# Designing a minibinder for a NIPSNAP family protein

The starting design is a helical minibinder of 94 residues that lies across helices and strands of its target, a NIPSNAP family containing protein from a Chloroflexota bacterium. All structures and binding changes here come from computer prediction, not from laboratory measurement.

Target: MTATELRDYLIAEGALEQFVEEWRRGVVPLRRAHGYRIDAAWTIPEERRFVWLLSLDVEPAAWEARNDAYYADPVRESLDPDPARLIESQRRALVRPVDF

Starting design: GPTARELFDRFMALVEEASRAEDPRELSREMYALLRQMAAVAEAEGNAELADAVSDLAFFIQQRGPHILPGLGDPRRREILDRQVAPVRELIDQ

Co-folded model of the target and the binder:
């Protein structure tokens, strides 16, 4: 069973490239250390948005507990710089694959 | 146990004191826990719309809480938070 979440962030003015660099350096390795796959990531520069997909081999009901464990990791709290400070707003949703 | 309204009022009380917090990360965790409890109460009452709105706010607090709470004296930062809170407030006030 695989759960996948789409995340869509509005990033502070002038900070999109900075966000991507900090996310790549700090967030990506730590998410992977917690067992996540980073399936894809994109920017929409004209809208200041960063969109990405992350997955775990868990049932959807376990997603929140795993996400909470990630944020409870002292390493997550110690990220410096922490790219989350650059997020102005965000959406997320568990998504389902569509055959084509 | 507490009602969704009571939990929301406690959350907002913490927001009003946030700029004076000695430990923004601890405050953020406390606020997150309140919102998770509020979502659970909403679910138990069958209020899926409120539960979903509260869960979105909880996610914002989980990600941005430690970074935004110290700066809430700045009107621009407060507006960012207020925008995230508004869907929950609207549903509570119905």
């Amino acid at each position: 069973m695989t759960a996948t979440e789409l995340r869509d962030y509005l990033i502070a003015e002038g900070a999109l490239e900075q966000f991507v660099e900090e996310w790549r350096r700090g967030v990506v390795p730590l998410r992977r250390a917690h067992g996540y796959r980073i399936d894809a990531a994109w920017t929409i520069p004209e809208e200041r948005r960063f969109v990405w997909l992350l997955s775990l081999d868990v049932e959807p009901a376990a997603w929140e507990a795993r996400n909470d464990a990630y944020y409870a990791d002292p390493v997550r709290e110690s990220l410096d710089p922490d790219p989350a400070r650059l997020i102005e707003s965000q959406r997320r949703a568990l998504v389902r694959p569509v055959d084509f | 146990g507490p009602t969704a309204r009571e939990l929301f009022d406690r959350f907002m009380a913490l927001v009003e004191e946030a700029s004076r917090a000695e430990d923004p990360r601890e405050l953020s965790r406390e606020m997150y826990a309140l919102l998770r409890q509020m979502a659970a109460v909403a679910e138990a009452e069958g209020n899926a719309e409120l539960a979903d709105a509260v869960s979105d706010l909880a996610f914002f607090i989980q990600q941005r809480g430690p970074h935004i709470l110290p700066g809430l004296g700045d009107p621009r930062r407060r507006e960012i938070l207020d925008r995230q809170v508004a869907p929950v407030r609207e549903l509570i006030d119905q």

On the binder's helix 2, Arg25 and Arg29 meet target Glu77, while Tyr32 and Arg36 meet target Asp68. On helix 3, Phe59 rests against target strand residues Arg7, Gln90 and Arg92. Gln62 hydrogen-bonds to target Asn67 and Asp68, and Gln63 to target Tyr9, Tyr71 and Gln90. Further along, Arg64 and His67 engage the target's stretch from Asp82 to Ile87.

Each candidate is built on the best design so far and compared with it. Residues belong to the binder unless identified as the target's.

## Where helices 2 and 3 meet the target

Do leucine in place of Phe60 and glutamate in place of Arg64 tend to improve or spoil binding? They are predicted to spoil it badly. Phe60 only grazed the target, whereas Arg64 lay against target Arg85 and Ile87 and bonded to the latter's backbone. Glutamate reverses the charge and cannot donate that hydrogen bond, which may be why no reliable binding position emerges.

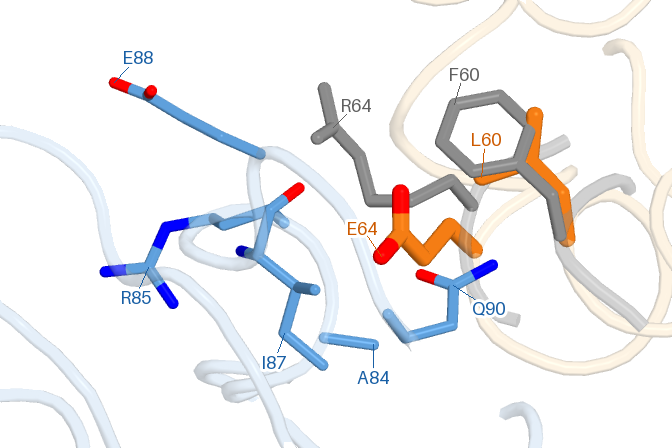
Leucine in place of Phe60 and glutamate in place of Arg64 near target Arg85, Ile87 and Glu88, with old side chains gray, new ones orange and target residues blue. Dashes in these pictures mark polar contacts in a single prediction; the discussion ignores those that don't recur across predictions.

Keep, cut or indifferent: lysine in place of Arg36 and leucine in place of Phe59? Cut; predicted binding worsens. The salt bridge from position 36 moves from target Asp68 to target Glu64. Leucine retains the ring's neighbours but loses the backbone hydrogen bond to target Gln90. Either change could be responsible.

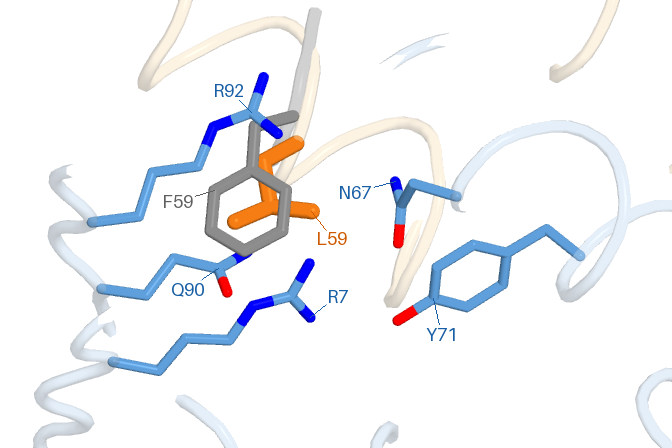
Leucine in place of Phe59, with target Arg7, Gln90 and Arg92.

Do histidine in place of Gln63 and leucine in place of Arg64 make a stronger binder, a weaker one or no change? A much weaker one, by prediction. Both original side chains hydrogen-bonded to the target, which leucine cannot do. The candidate cannot be placed with confidence, so its contacts offer no explanation.

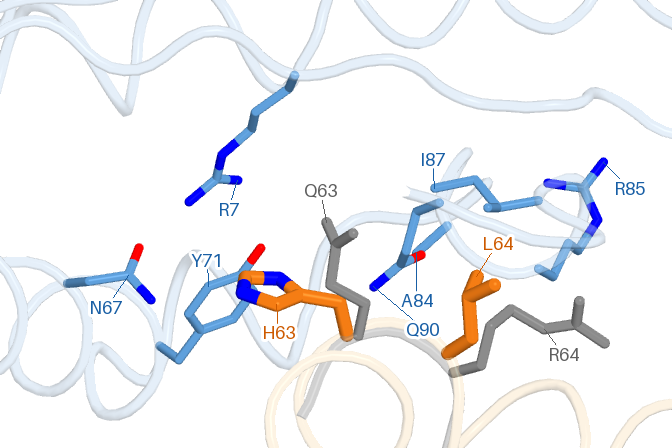
Histidine in place of Gln63 and leucine in place of Arg64, overlaid on the earlier pose near target Tyr71, Ile87 and Gln90.

With aspartate in place of Tyr32 and histidine in place of Arg64, how well does the design bind? Probably far less well, and its position is uncertain. Tyr32 hydrogen-bonded to target Asp68, which an aspartate would likely repel, and histidine lacks arginine's reach.

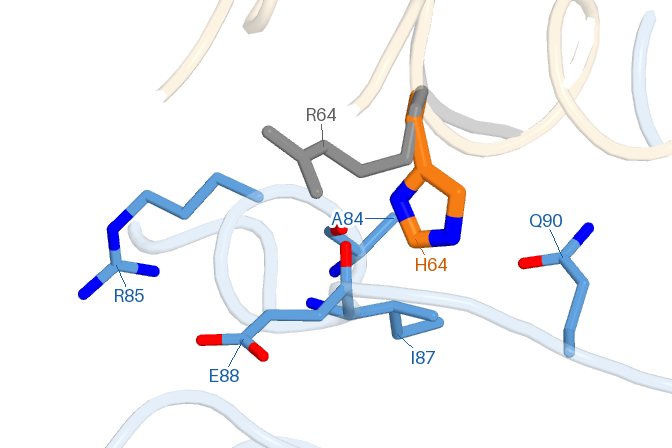
Histidine in place of Arg64, overlaid on the earlier pose near target Arg85 and Ile87.

Keep or toss tyrosine in place of Gln62 and glutamate in place of Gln63? Toss; predicted binding falls sharply, with no dependable pose. The glutamines bonded to target residues on either side of Tyr71. A bulky ring and a partly buried charge may fit this space poorly.

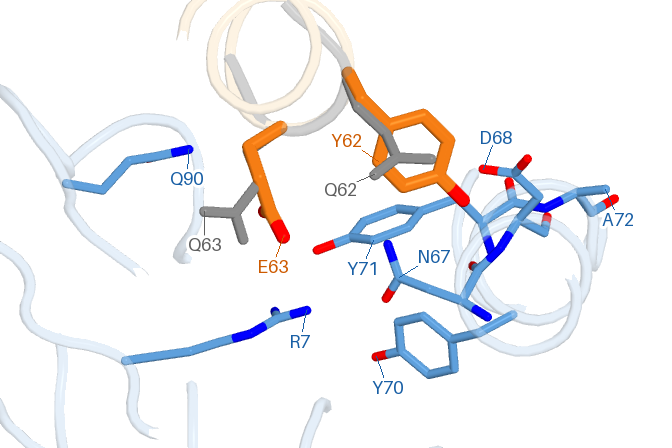
Tyrosine in place of Gln62 and glutamate in place of Gln63, overlaid on the earlier pose near target Asn67, Asp68 and Tyr71.

Does a candidate with glutamine in place of Tyr32 and leucine in place of Phe59 outperform the best design so far? No, it is predicted to underperform by far. Glutamine only brushes target Asp68, and leucine again lacks the backbone bond to target Gln90. The drop exceeds that of the earlier Leu59 candidate, hinting that Tyr32 contributes.

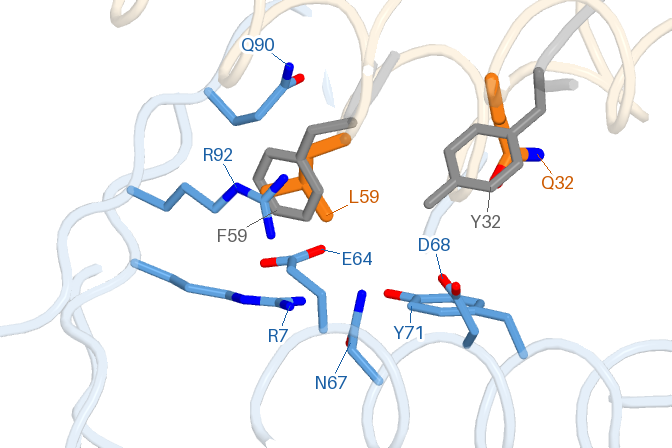
Glutamine in place of Tyr32 and leucine in place of Phe59, with target Asp68, Arg7 and Gln90.

## Along helices 3 and 4

Do leucine in place of Gln63 and methionine in place of Ile80 tend to improve or spoil binding? They are predicted to improve it, and both are carried forward. Leucine gives up glutamine's hydrogen bonds and nestles against target Tyr9, Ile87 and Gln90, suggesting that this pocket suits a nonpolar group. Arg64 leaves target Arg85 and gains hydrogen bonds to target Gln90 and the Glu88 backbone. Met80 makes no lasting contact, so leucine is the likelier cause, though it is not tested alone.

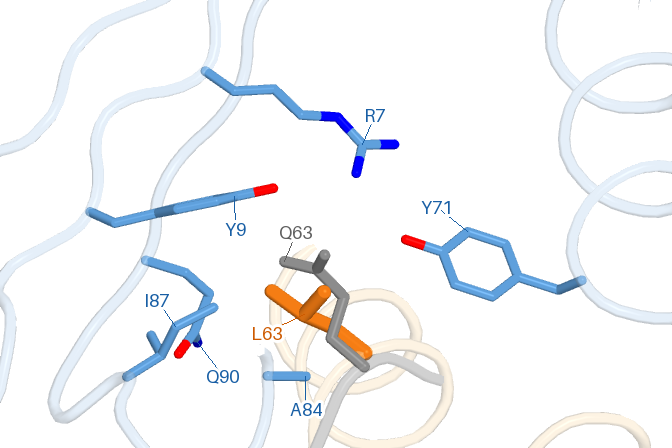
Leucine in place of Gln63, with target Tyr9, Tyr71, Ile87 and Gln90.

What is the call on proline in place of Phe59 and phenylalanine in place of Gln84? Cut; predicted binding is far worse. Of the ring's target partners, proline keeps only Arg92, and it may also distort helix 3. On helix 4, Gln84's hydrogen bond to target Gln90 disappears.

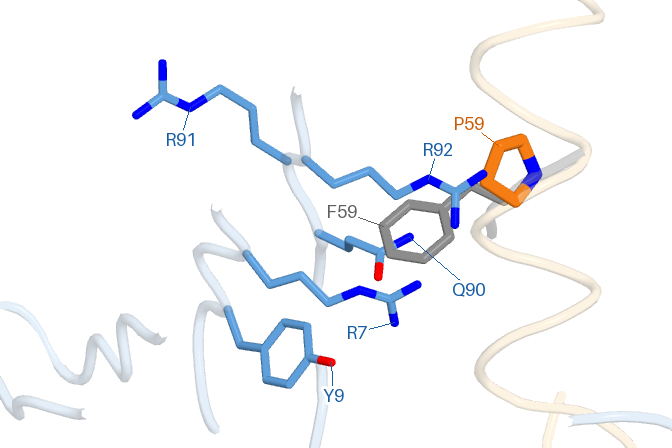
Proline in place of Phe59, with target Arg7, Gln90 and Arg92.

Stronger, weaker or unchanged with leucine in place of Phe59 and tyrosine in place of Arg64? Much weaker, in the prediction. The binder docks differently, with Leu59 against target Arg25 and Tyr64 against target Leu30, Val75 and Leu79. These new contacts apparently do not make up for the original ones.

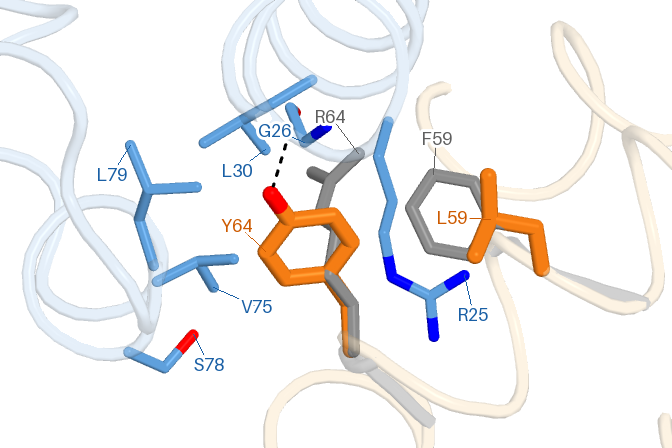
Leucine in place of Phe59 and tyrosine in place of Arg64, with the old binder overlaid on the new pose near target Arg25, Leu30 and Leu79.

How well does the design bind with lysine in place of Pro66 and lysine in place of Arg77? Probably better than before, and both mutations are carried forward. Pro66 had no lasting contact, whereas Lys66 forms a salt bridge with target Asp82 and a hydrogen bond to the target's Glu77 backbone. These plausibly outweigh the like charge of nearby target Arg76. Position 77 still makes no stable contact, while Met80 now leans on target Glu88.

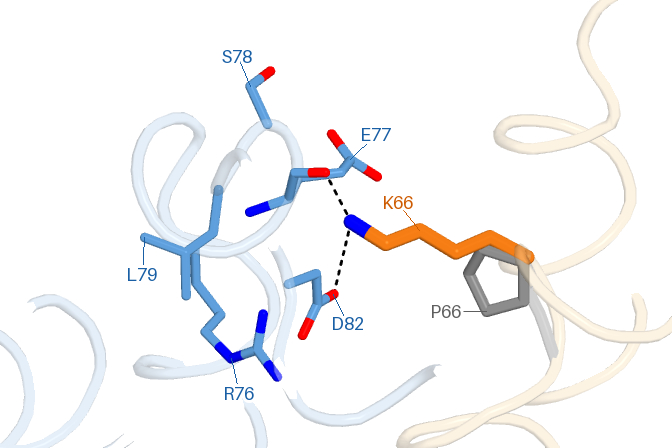
Lysine in place of Pro66, with target Arg76, Glu77 and Asp82.

## Around the target's Glu64 and Arg92

Keep or toss alanine in place of Glu49 and aspartate in place of Ser55? Either; predicted binding is about the same, and the best design so far stands. Position 49 has no regular partner before or after. Ser55 skimmed target Arg92 and Asp55 forms a salt bridge with it, but repulsion from target Glu64 may cancel the benefit.

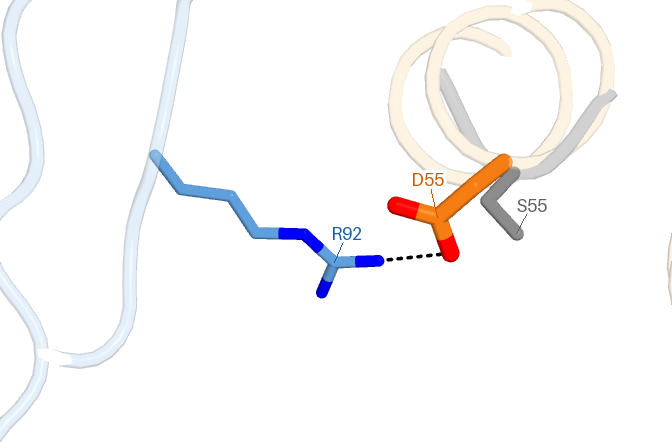
Aspartate in place of Ser55, with target Arg92.

Do histidine in place of Arg36 and lysine in place of Phe59 beat the best design so far? No, they are predicted to fall far short. Histidine bonds to target Glu64 but forfeits the salt bridge to target Asp68. Lysine loses the ring's contacts with target Arg7 and Gln90, and its positive charge probably sits badly near the target's arginines.

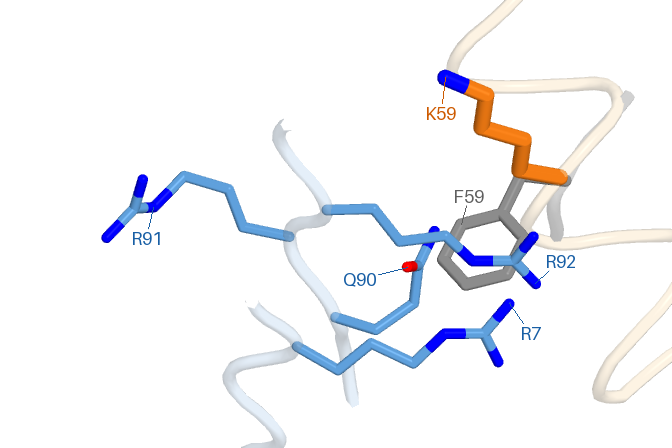
Lysine in place of Phe59, with target Arg7, Gln90 and Arg92.

## Across the target's strands and acidic helices

Do isoleucine in place of Leu63 and serine in place of Arg64 help or hurt? They are expected to hurt binding greatly. Leu63 touched target Tyr9, Tyr71, Ala84, Ile87 and Gln90, but isoleucine retains only Tyr71. Serine seems too short for arginine's hydrogen bonds. Shape may matter at position 63, although the serine could also have loosened the fit.

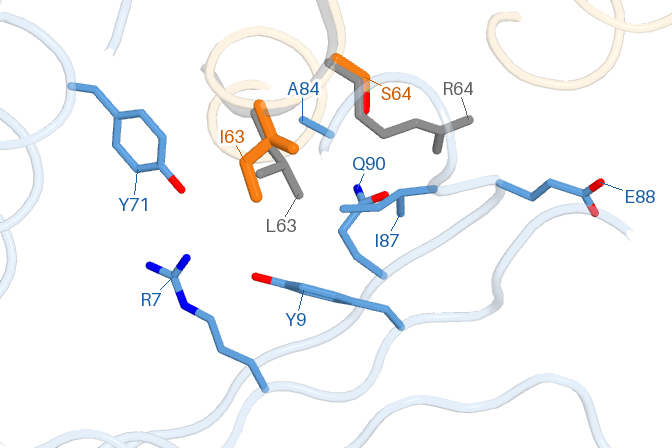
Isoleucine in place of Leu63 and serine in place of Arg64, with target Tyr9, Tyr71, Ile87 and Gln90.

Keep or cut glutamine in place of Arg25 and histidine in place of Arg64? Cut; modelled binding worsens. Glutamine stays against target Glu77, trading a hydrogen bond to target Ser78 for one to the Glu77 backbone. Histidine still bonds to target Gln90 but misses the target backbone at Ile87 and Glu88, a plausible source of the loss.

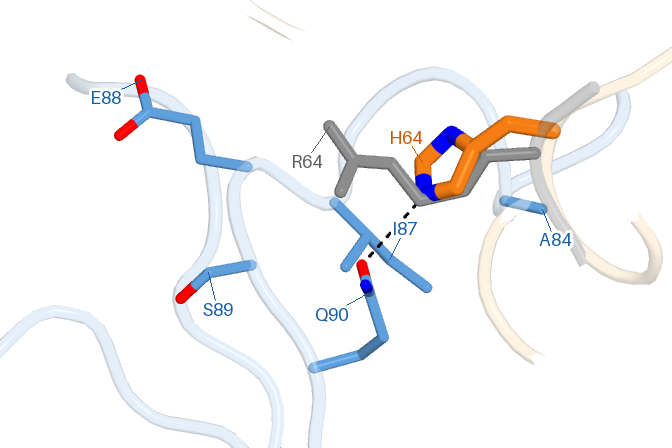
Histidine in place of Arg64, with target Ile87, Glu88 and Gln90.

Do valine in place of Phe59 and valine in place of Arg64 strengthen binding, weaken it or leave it alone? They are predicted to weaken it greatly. Val59 misses target Arg7, and Val64 touches target Ile87 without any hydrogen bonds. Short, branched side chains seem unable to span these gaps.

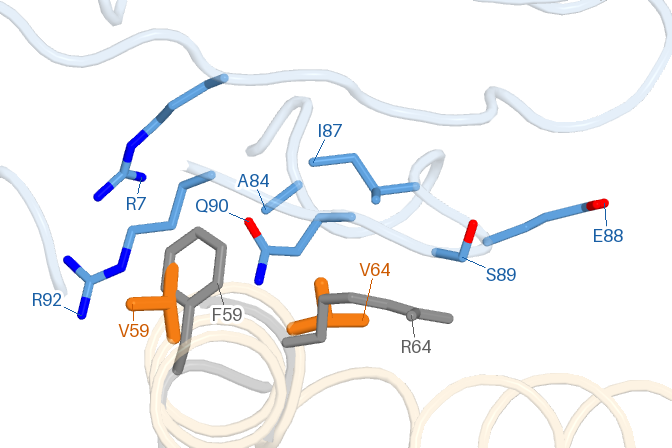
Valine in place of both Phe59 and Arg64, with target Arg7, Ile87, Glu88 and Gln90.

How well does a candidate with lysine in place of Arg29 and leucine in place of Phe59 bind? Probably far less well. Lysine preserves the salt bridge to target Glu77, but leucine loses target Arg7, and Arg64 slips away from target Glu88. This suggests that the ring helps to position its neighbours.

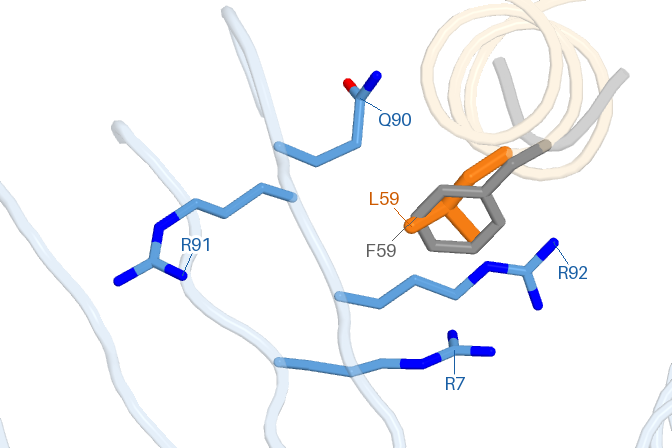
Leucine in place of Phe59, with target Arg7, Gln90 and Arg92.

Keep or toss lysine in place of Arg36 and glutamine in place of Phe59? Toss; computed binding is much worse. Lysine retains arginine's contacts with target Glu64 and Asp68. Glutamine holds only target Arg92, and Arg64 again loses target Glu88, so the missing ring is the stronger suspect.

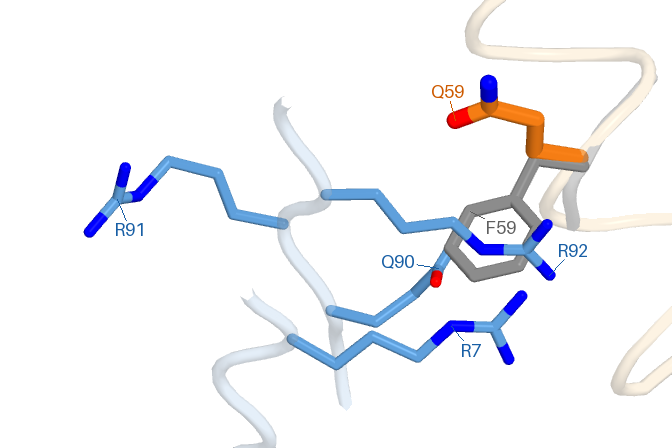
Glutamine in place of Phe59, with target Arg7, Gln90 and Arg92.

Do arginine in place of Glu43 and valine in place of Gln84 outperform the best design so far? No, they are predicted to perform about the same, and neither is adopted. Position 43 has no consistent contact either way. Valine gives up the hydrogen bond to target Gln90, which therefore looks dispensable.

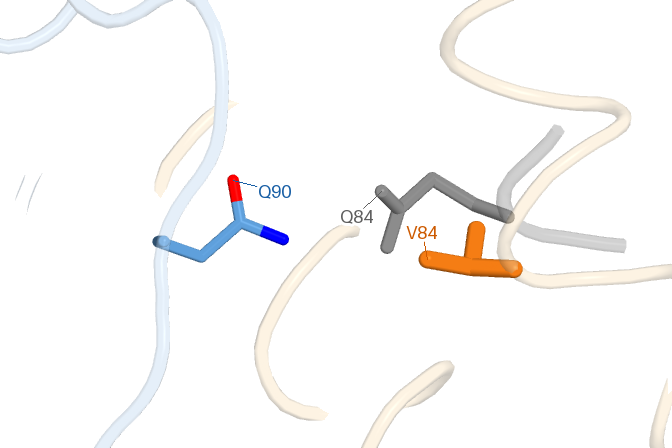
Valine in place of Gln84, with target Gln90.

Do methionine in place of Gln62 and tryptophan in place of Arg64 tend to improve or spoil binding? They are predicted to spoil it severely, leaving no trustworthy pose. Methionine cannot replace glutamine's hydrogen bonds to target Asn67 and Asp68, and rigid tryptophan is unlikely to reproduce arginine's backbone bonds.

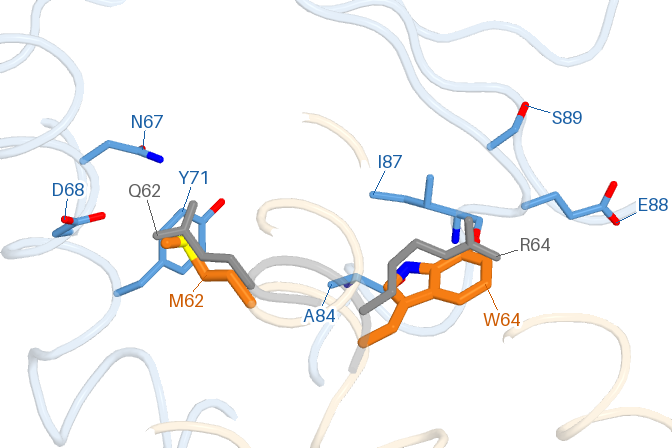
Methionine in place of Gln62 and tryptophan in place of Arg64, with target Asn67, Asp68, Ile87 and Glu88.

## The whole interface

The best design overall carries Leu63, Lys66, Lys77 and Met80. It is predicted to bind far better than the starting design, with a confidently modelled interface.

Final design: GPTARELFDRFMALVEEASRAEDPRELSREMYALLRQMAAVAEAEGNAELADAVSDLAFFIQLRGKHILPGLGDPRKREMLDRQVAPVRELIDQ

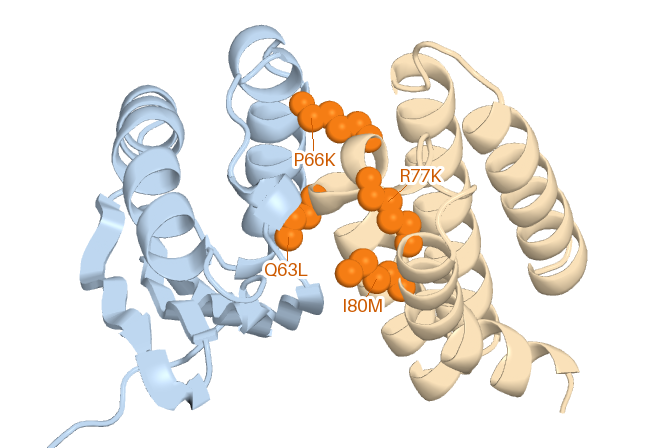
The final complex, with the target pale blue, the binder pale orange and side chains that differ from the start as orange spheres.

Mutations come in pairs throughout, so each position's role is an inference. On helix 3, the predictions favor an aromatic ring at 59 across target Arg7, Gln90 and Arg92, and leucine at 63 in the pocket by target Tyr9, Tyr71 and Ile87. They favor arginine at 64 to reach the target backbone at Ile87 and Glu88, and lysine at 66 for target Asp82. Glutamine at 62 supplies hydrogen bonds to target Asn67 and Asp68. His67 also meets target Asp82 but is never varied.

On helix 2, the predictions favor positive side chains at 25, 29 and 36 and tyrosine at 32, facing the target's acidic Glu77, Asp68 and Glu64. Positions 43, 49, 55 and 84 appear more tolerant. The predictions argue against replacing Phe59 or Arg64, since every candidate that does so fares worse. They also give no support to removing Gln62 or Tyr32, or to histidine, glutamate or isoleucine at 63.